# Side-chain replacements in a minibinder against a carboxymuconolactone decarboxylase-like protein

The target is a carboxymuconolactone decarboxylase-like domain-containing protein from Cyanophyceae.

Target sequence: MRIPPVEPENADKQLKTVYDAIRKQYGTELNPLKVLAHRPQIMRAVMNLYGAIHAHSETVTDELKELISLRIAQINGCRDYCVPMHTFMLHKQGTDEEKIRNLTRAATSPLFSEAEKVAIEYAERITVPSTTVTEGLFERLKEHYSEDDIVELTAVIGTLNFWTKVIDALEIPLDDVFKHQPVSQPS

Starting minibinder sequence: LRERIESVADKLYELVEEHFPDKYGEFEGLFFRFVAAFEDDDEALEEVLEEMEEMLERLERKLAEQ

In silico complex, binder last:
């Protein structure tokens, strides 16, 4: 880890309140947030953005958000944090292991709906620097998603690209909670 | 106010974990908005409370209709 995290014993009152709530929910304060806590306004803005992009949607489902997040993590090479973390989240929400294994081949897999395939391709075209979102792709996207959905989907994609770059640049290590050792810690 | 949100969040988490794991992302989003709110930002906290209560009511209704 290139930047030492802000440890709980060094946290001011407001940050300590945040850390206590996160620890109660996850068993730990989460390393990416501890690093961003060097600039609390940035940390809180990112947390609010994360919350906004996970709002209820019948079409841009939680599963879809995690699938595209995992795909972006694979493309950007966030292998030590983002890949295992989003894999954990997919397992936690009940996604079939075979679907996860086939994500890199989603375009030709019967495990993915046409809406999912288009959204994953959209995420790939935004993420890979040598590709673009063509008019043809955008028209196919509009066949499955409203304008509101497309804004949400695009924001999810942008947010995960932000995270992969921050985590990779600062070499933020995976939190133990995401290493496939789920621990129930009721408080 | 924060104590009320914590109570609703605990109920919502238990319901999601036991019956609606596919809604964990929605819960997590509300949770992060809660913890990101400043302690004196009552408007943001009241908004999160309302949304958590709406989600709780929606999922309880779905469970009762199964």
């Amino acid at each position: 880890m290139r930047i030492p995290p802000v440890e709980p014993e060094n946290a001011d009152k407001q940050l300590k309140t945040v850390y206590d709530a996160i620890r109660k929910q996850y068993g730990t304060e989460l390393n990416p947030l501890k690093v961003l806590a060097h600039r609390p306004q940035i940390m809180r803005a990112v947390m609010n953005l994360y919350g906004a992009i996970h709002a209820h949607s019948e079409t841009v489902t939680d599963e879809l958000k995690e699938l595209i997040s995992l795909r972006i993590a694979q493309i950007n090479g966030c292998r030590d944090y983002c890949v295992p973390m989003h894999t954990f989240m997919l397992h936690k929400q009940g996604t079939d292991e075979e679907k996860i294994r086939n994500l890199t081949r989603a375009a030709t897999s019967p495990l993915f709906s046409e809406a999912e395939k288009v959204a994953i391709e959209y995420a790939e075209r935004i993420t890979v620097p040598s590709t673009t979102v063509t008019e043809g792709l955008f028209e196919r996207l509009k066949e499955h998603y409203s304008e509101d959905d497309i804004v949400e989907l695009t924001a999810v994609i942008g947010t995960l690209n932000f995270w992969t770059k921050v985590i990779d640049a600062l070499e933020i290590p995976l939190d133990d909670v995401f290493k496939h050792q789920p621990v129930s810690q009721p408080s | 106010l924060r104590e009320r949100i914590e109570s609703v969040a605990d109920k919502l988490y238990e319901l999601v974990e036991e019956h609606f794991p596919d809604k964990y992302g929605e819960f997590e989003g509300l949770f992060f908005r809660f913890v990101a709110a400043f302690e004196d930002d009552d408007e943001a906290l009241e908004e999160v409370l309302e949304e958590m209560e709406e989600m709780l009511e929606r999922l309880e209704r779905k469970l009762a209709e199964q």

All structures and binding effects described here are predicted by computation, not measured.

## E26L and A36T

The first variant makes the binder replacements E26L and A36T, and it ranks far lower than the starting design. Both positions lie in helix 2. Binder E26 rests against target H56 and hydrogen-bonds to it, and it also has a backbone hydrogen bond with target D62. Binder A36 has one with target R44.

The variant cannot be placed reliably on the target, so its contacts are unknown. Leucine cannot form a side-chain hydrogen bond, and β-branched threonine suits a helix less well than alanine, so either could be responsible. The starting design remains the current lead.

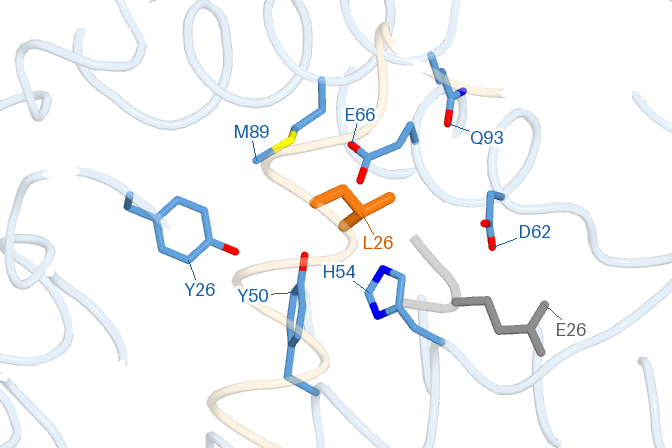
E26L is overlaid on the starting design's pose near target H54, D62 and E66, with the old side chain gray, the new one orange and target residues blue. Dashes in these pictures mark polar contacts in a single prediction; the text follows the consensus of the predictions, so the two can differ.

## G25L and R33K

With G25L and R33K in helix 2, predicted binding is essentially unchanged. Binder L25 keeps the glycine's backbone hydrogen bond to target D62 and adds packing against target H54, D62 and E66. Binder K33, long and positive like the arginine before it, still lies over target G51. Elsewhere, the salt bridge from binder D10 to target K24 disappears. There appears to be room for leucine at position 25, but the pair brings no net gain and is not kept.

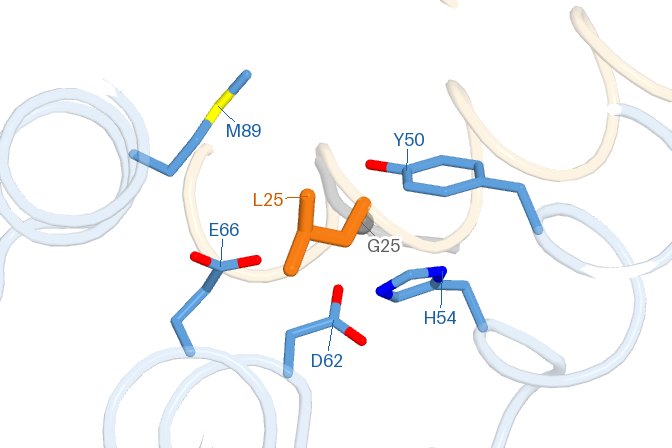
G25L is shown with target Y50, H54, D62, E66 and M89.

## Y24K and K62A

Computed binding goes down when Y24K is combined with K62A. In helix 2, the ring of binder Y24 lies against target M89 and K92. A lysine there retains only K92, and binder E28 also stops packing against target Y50. Binder position 62, in helix 3, has no lasting contact in either form, which makes Y24K the likelier cause. It gives up a nonpolar contact with methionine and sets one positive side chain beside another. Neither replacement is carried forward.

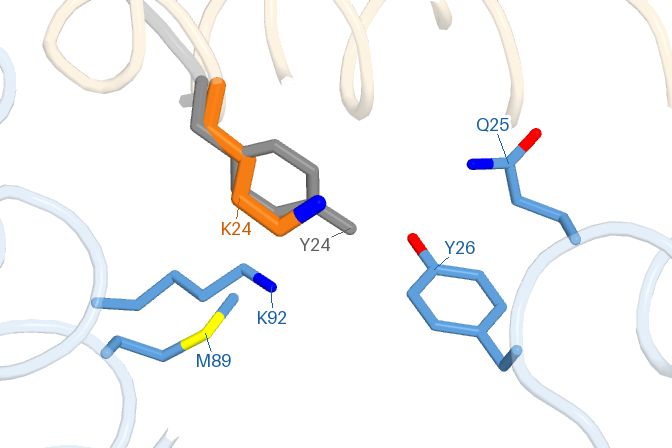
Y24K appears among target Q25, Y26, M89 and K92.

## D10E and Y13F

The helix 1 pair D10E and Y13F is predicted to be tolerated, ranking about level with the current lead. Glutamate preserves the charge of binder D10 yet only grazes target K24, where aspartate forms a salt bridge. Binder F13 leans on target Q25 just as tyrosine does. Neither the salt bridge nor the tyrosine hydroxyl seems to contribute much here, and the current lead stands.

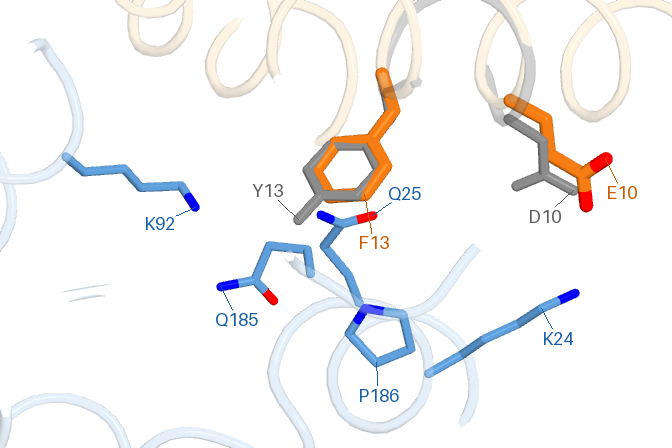
Y13F and D10E are drawn near target K24, Q25 and K92.

## D10G and P21L

D10G together with P21L leaves the modelled interaction about as strong as before. Glycine removes the salt bridge to target K24. In the loop after helix 1, binder P21 sits against target Q93, whereas leucine only brushes target K92 and Q93.

Other contacts rearrange. Binder K23 and E26 gain hydrogen bonds to target S57, and binder F32 reaches target L33. Meanwhile, target H56 loses its hydrogen bond with binder E26 and its packing with binder R58. These gains and losses may cancel, and the variant is set aside.

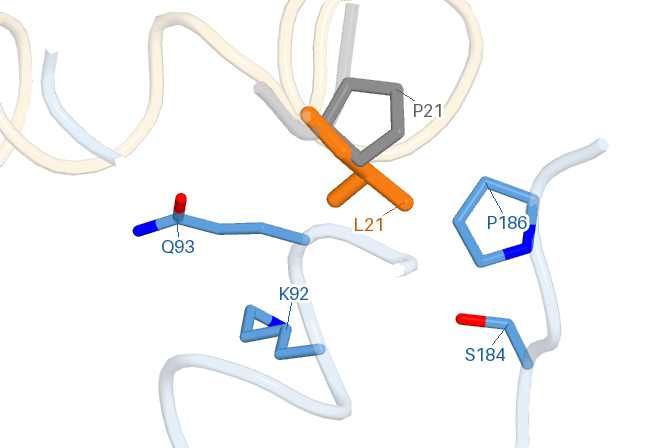
P21L is shown beside target K92, Q93, S184 and P186.

## Y24F and G25Y

The adjacent replacements Y24F and G25Y are predicted to be severely damaging. Binder Y25 spreads over target H54, D62, E66 and M89 and hydrogen-bonds to E66, but the glycine's backbone bond to D62 is gone. Binder F24 leaves target M89 and only skims target D62 and K92.

Farther away, binder Y13 and P21 lose their packing against target Q25 and Q93, respectively, and binder E26 loses its hydrogen bond to target H56. One reading is that the bulky new ring makes its contacts by displacing the rest of the binder, although the missing hydroxyl at position 24 could also matter. The pair is dropped.

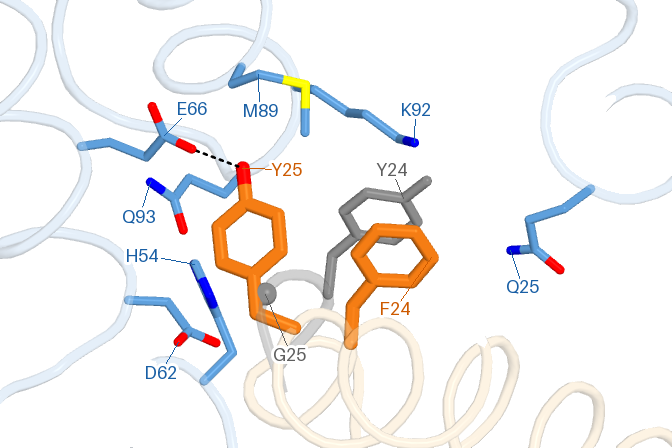
G25Y and Y24F are seen with target H54, D62, E66, M89 and K92.

## E26Y and V35Y

Predicted binding is sharply reduced by E26Y and V35Y. In the current lead, binder E26 hydrogen-bonds to target H56, and binder V35 makes a compact hydrophobic contact with target M47. The variant has no dependable bound arrangement to compare. Tyrosine could disturb the polar pairing at position 26 or be too large at position 35, and the two possibilities cannot be separated. The current lead is retained.

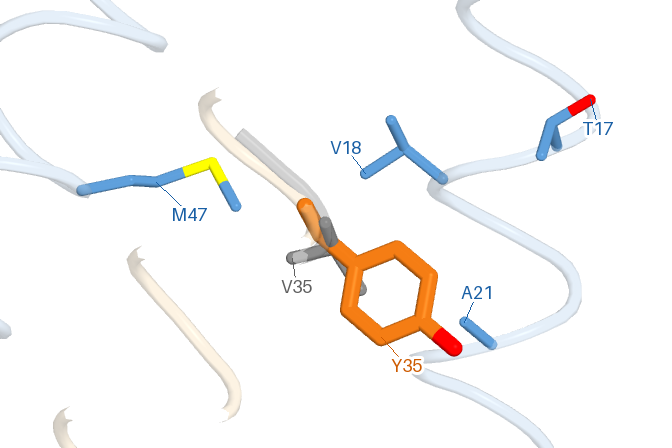
V35Y is drawn with target T17, V18, A21 and M47.

## G25A and R33D

A variant carrying G25A and R33D ranks far lower and is not kept. Binder G25 and R33 originally meet target D62 and G51, respectively, but the variant's placement is too uncertain to assign new contacts. Because the larger leucine is tolerated at position 25, the size of alanine is an unlikely explanation. Suspicion falls on R33D, which, unlike R33K, shortens the side chain and reverses its charge. This remains an inference, since the replacements come together.

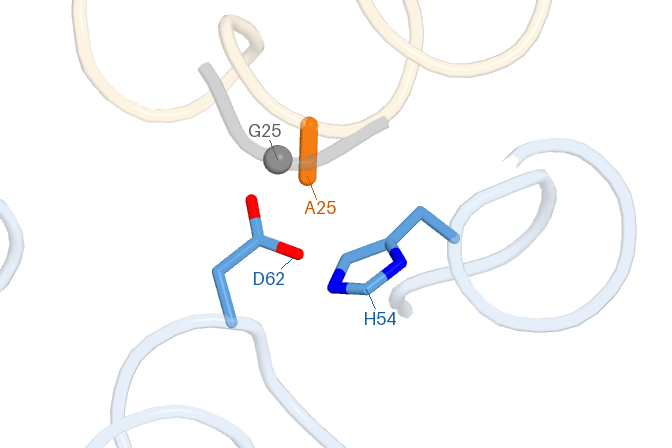
G25A is shown next to target H54 and D62.

## K23H and Y24L

With K23H and Y24L, the modelled interaction gets stronger. Binder loop position 23 stays at the fringe of target H56 and D62 as either residue. Binder L24 keeps the tyrosine's packing against target M89 and K92 and extends it to Q93. In addition, binder Y13 gains a hydrogen bond to target K92, and binder A36 settles against target R44.

The contacts point toward leucine, whose aliphatic side chain may fit well between methionine and the hydrocarbon portions of lysine and glutamine. A contribution from histidine cannot be excluded. Both replacements enter the current lead.

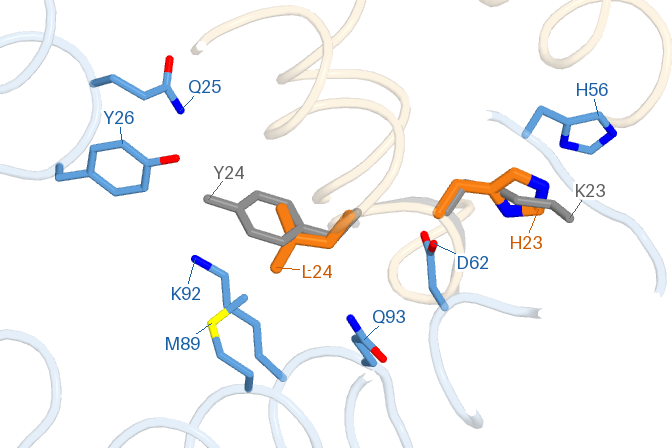
Y24L and K23H appear with target H56, D62, M89, K92 and Q93.

## F31A and A37W

Computed binding goes down steeply with F31A and A37W. The ring of binder F31, in helix 2, covers target A21, I22, Q25 and Y26, while binder A37, in the following loop, lies just within reach of target R44. No trustworthy complex emerges for the variant. Alanine would leave much of that helical surface uncovered, and tryptophan might crowd the loop, so either could account for the loss. The current lead keeps F31 and A37.

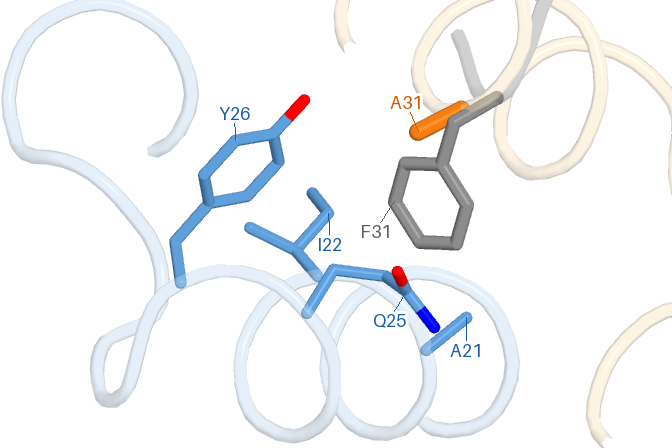
F31A is shown against target A21, I22, Q25 and Y26.

## D10N and Y13N

Introducing D10N and Y13N leaves predicted binding about the same. Binder N10 has no persistent contact to replace the salt bridge with target K24. Binder N13 hydrogen-bonds to target Q25, where the longer tyrosine reaches target K92. Glutamate, glycine and asparagine are all tolerated at position 10, which suggests that its salt bridge adds little, as is common for ion pairs open to water. The variant is not adopted.

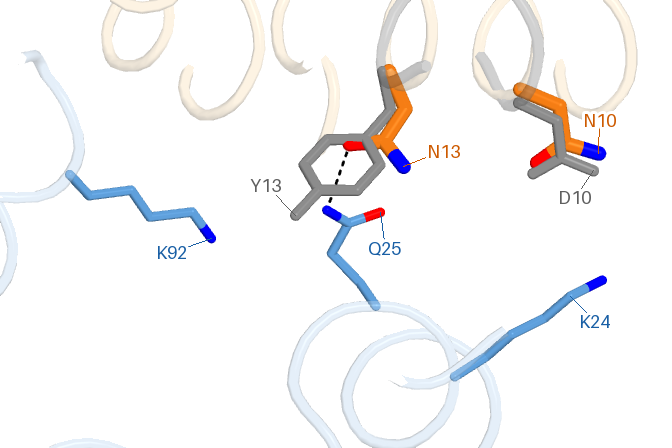
Y13N and D10N are drawn beside target K24, Q25 and K92.

## E28Q and F38E

The combination of E28Q and F38E is predicted to be advantageous. In helix 2, binder Q28 packs against target Y26 and Y50 as glutamate does, keeping the hydrogen bond to Y50 but not the one to Y26. In the loop, binder E38 takes over the phenylalanine's contact with target R44.

The contacts alone do not explain the gain. A neutral amide may be easier to bury between aromatic rings, and a glutamate may benefit from the nearby arginine's charge, although no salt bridge is modelled. This variant becomes the current lead.

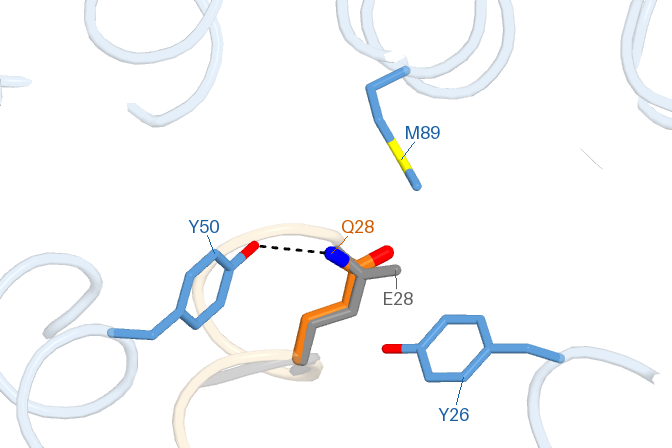
E28Q is shown among target Y26, Y50 and M89.

## F32M and V35A

F32M and V35A, both in helix 2, give a variant that ranks higher. Binder M32 meets the same target residues as phenylalanine: I22, Y26, M47 and Y50. Binder A35 keeps the valine's contact with target I22 but gives up V18 and M47. Binder Q28 gains packing against target M89, while binder F31 withdraws from target I22 and Y26, and binder A36 no longer packs against target R44.

Predicted binding is thus improved despite the lost contacts. Flexible methionine may adapt better to this hydrophobic patch, and alanine may ease crowding or steady the helix. Both are carried forward, with neither shown to be the cause.

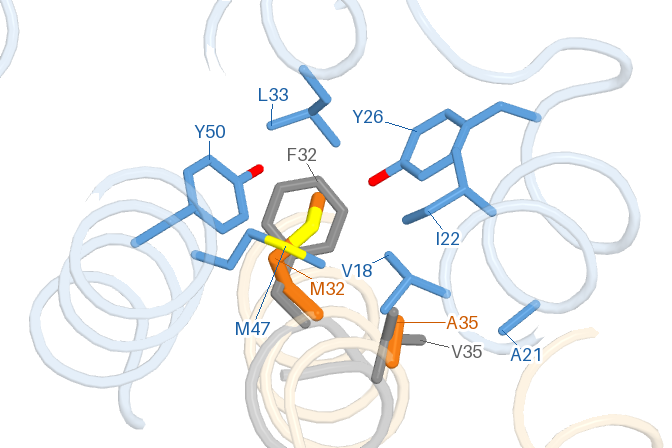
F32M and V35A appear with target V18, I22, Y26, M47 and Y50.

## P21H and E39S

The modelled interaction gets weaker with the loop replacements P21H and E39S. Binder H21 still rests on target Q93. Binder E39 hydrogen-bonds to target T17, but the shorter serine makes only a glancing contact with target Q14. The salt bridge from binder D10 to target K24 also goes, though other variants tolerate that loss. The missing T17 bond or the loss of proline's rigidity is a more plausible cause. The current lead stays as it is.

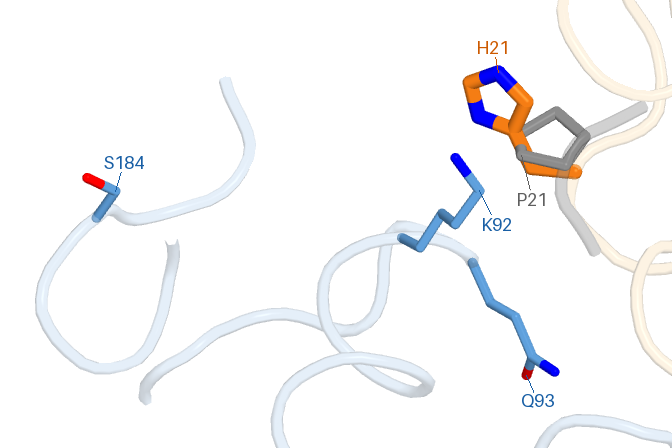
P21H is drawn near target K92, Q93 and S184.

## H23K and Q28D

H23K with Q28D is predicted to be tolerated, without a gain. The restored binder K23 remains marginal to target H56 and D62. Binder D28 still packs against target Y26 and Y50, but it loses M89 and moves its hydrogen bond from Y50 to Y26. Binder F31 regains target Y26, and the bridge from binder D10 to target K24 is lost.

Unless the replacements offset each other, histidine is dispensable at position 23 and a negative charge is acceptable at position 28. This cautions against attributing the earlier E28Q and F38E gain to charge removal alone. Neither replacement is kept.

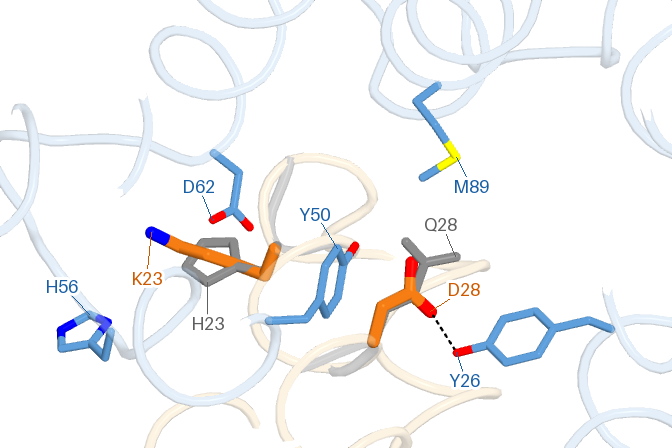
Q28D and H23K are shown with target Y26, Y50, H56, D62 and M89.

## D22S and E39D

Computed binding holds about steady with the loop replacements D22S and E39D. Binder position 22 has only faint contact with target D62 and Q93 either way. Binder D39 stays near target T17 but loses the hydrogen bond. That bond therefore seems dispensable, and the earlier decline with P21H and E39S may instead reflect the lost proline or the lost negative charge. The current lead is unchanged.

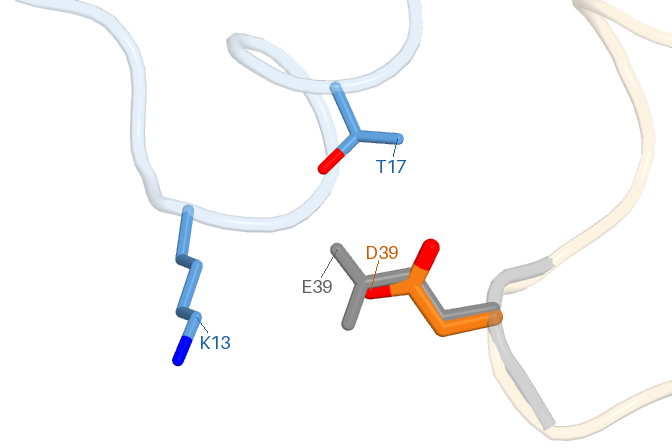
E39D is seen beside target K13 and T17.

## The resulting design

The best design overall carries K23H, Y24L, E28Q, F32M, V35A and F38E. It ranks far higher than the starting design, and its interface is predicted with confidence.

Final sequence: LRERIESVADKLYELVEEHFPDHLGEFQGLFMRFAAAEEDDDEALEEVLEEMEEMLERLERKLAEQ

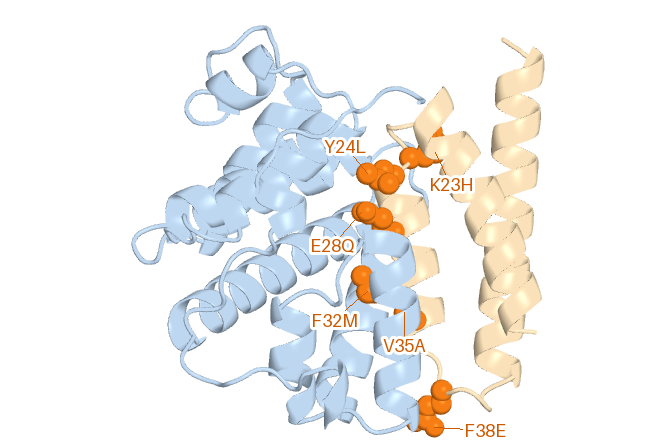
The whole final complex shows the target in pale blue and the binder in pale orange, with side chains that differ from the start as orange spheres.

## What the target wants from a binder

The predictions favor an interface carried by binder helix 2, with moderately sized side chains at its center. These include leucine at 24 beside target K92 and Q93, methionine at 32 against target I22, Y26, M47 and Y50, and alanine at 35 against target I22. Position 28 suits a polar side chain, such as glutamine or aspartate, that can both pack and hydrogen-bond at target Y26 and Y50. Aromatic F27 and F31 of the binder cover the target helix around Q25.

On either side of this core, the favored design keeps binder G25 and E26 at target D62 and H56, a long positive residue at 33 over target G51, and a small A36 with a backbone bond to target R44. It also has proline at 21 and acidic residues at 38 and 39. Binder positions 10, 13, 22 and 23 appear permissive.

The predictions disfavor variants with lysine at 24, tyrosine at 25 or 35, leucine or tyrosine at 26, alanine at 31, aspartate at 33, or added bulk at 36 or 37, as well as the pairing of P21H with E39S. Each warning comes from a double replacement, so individual blame is uncertain. Overall, the modelled interaction appears to benefit more from a well-seated helix than from larger side chains.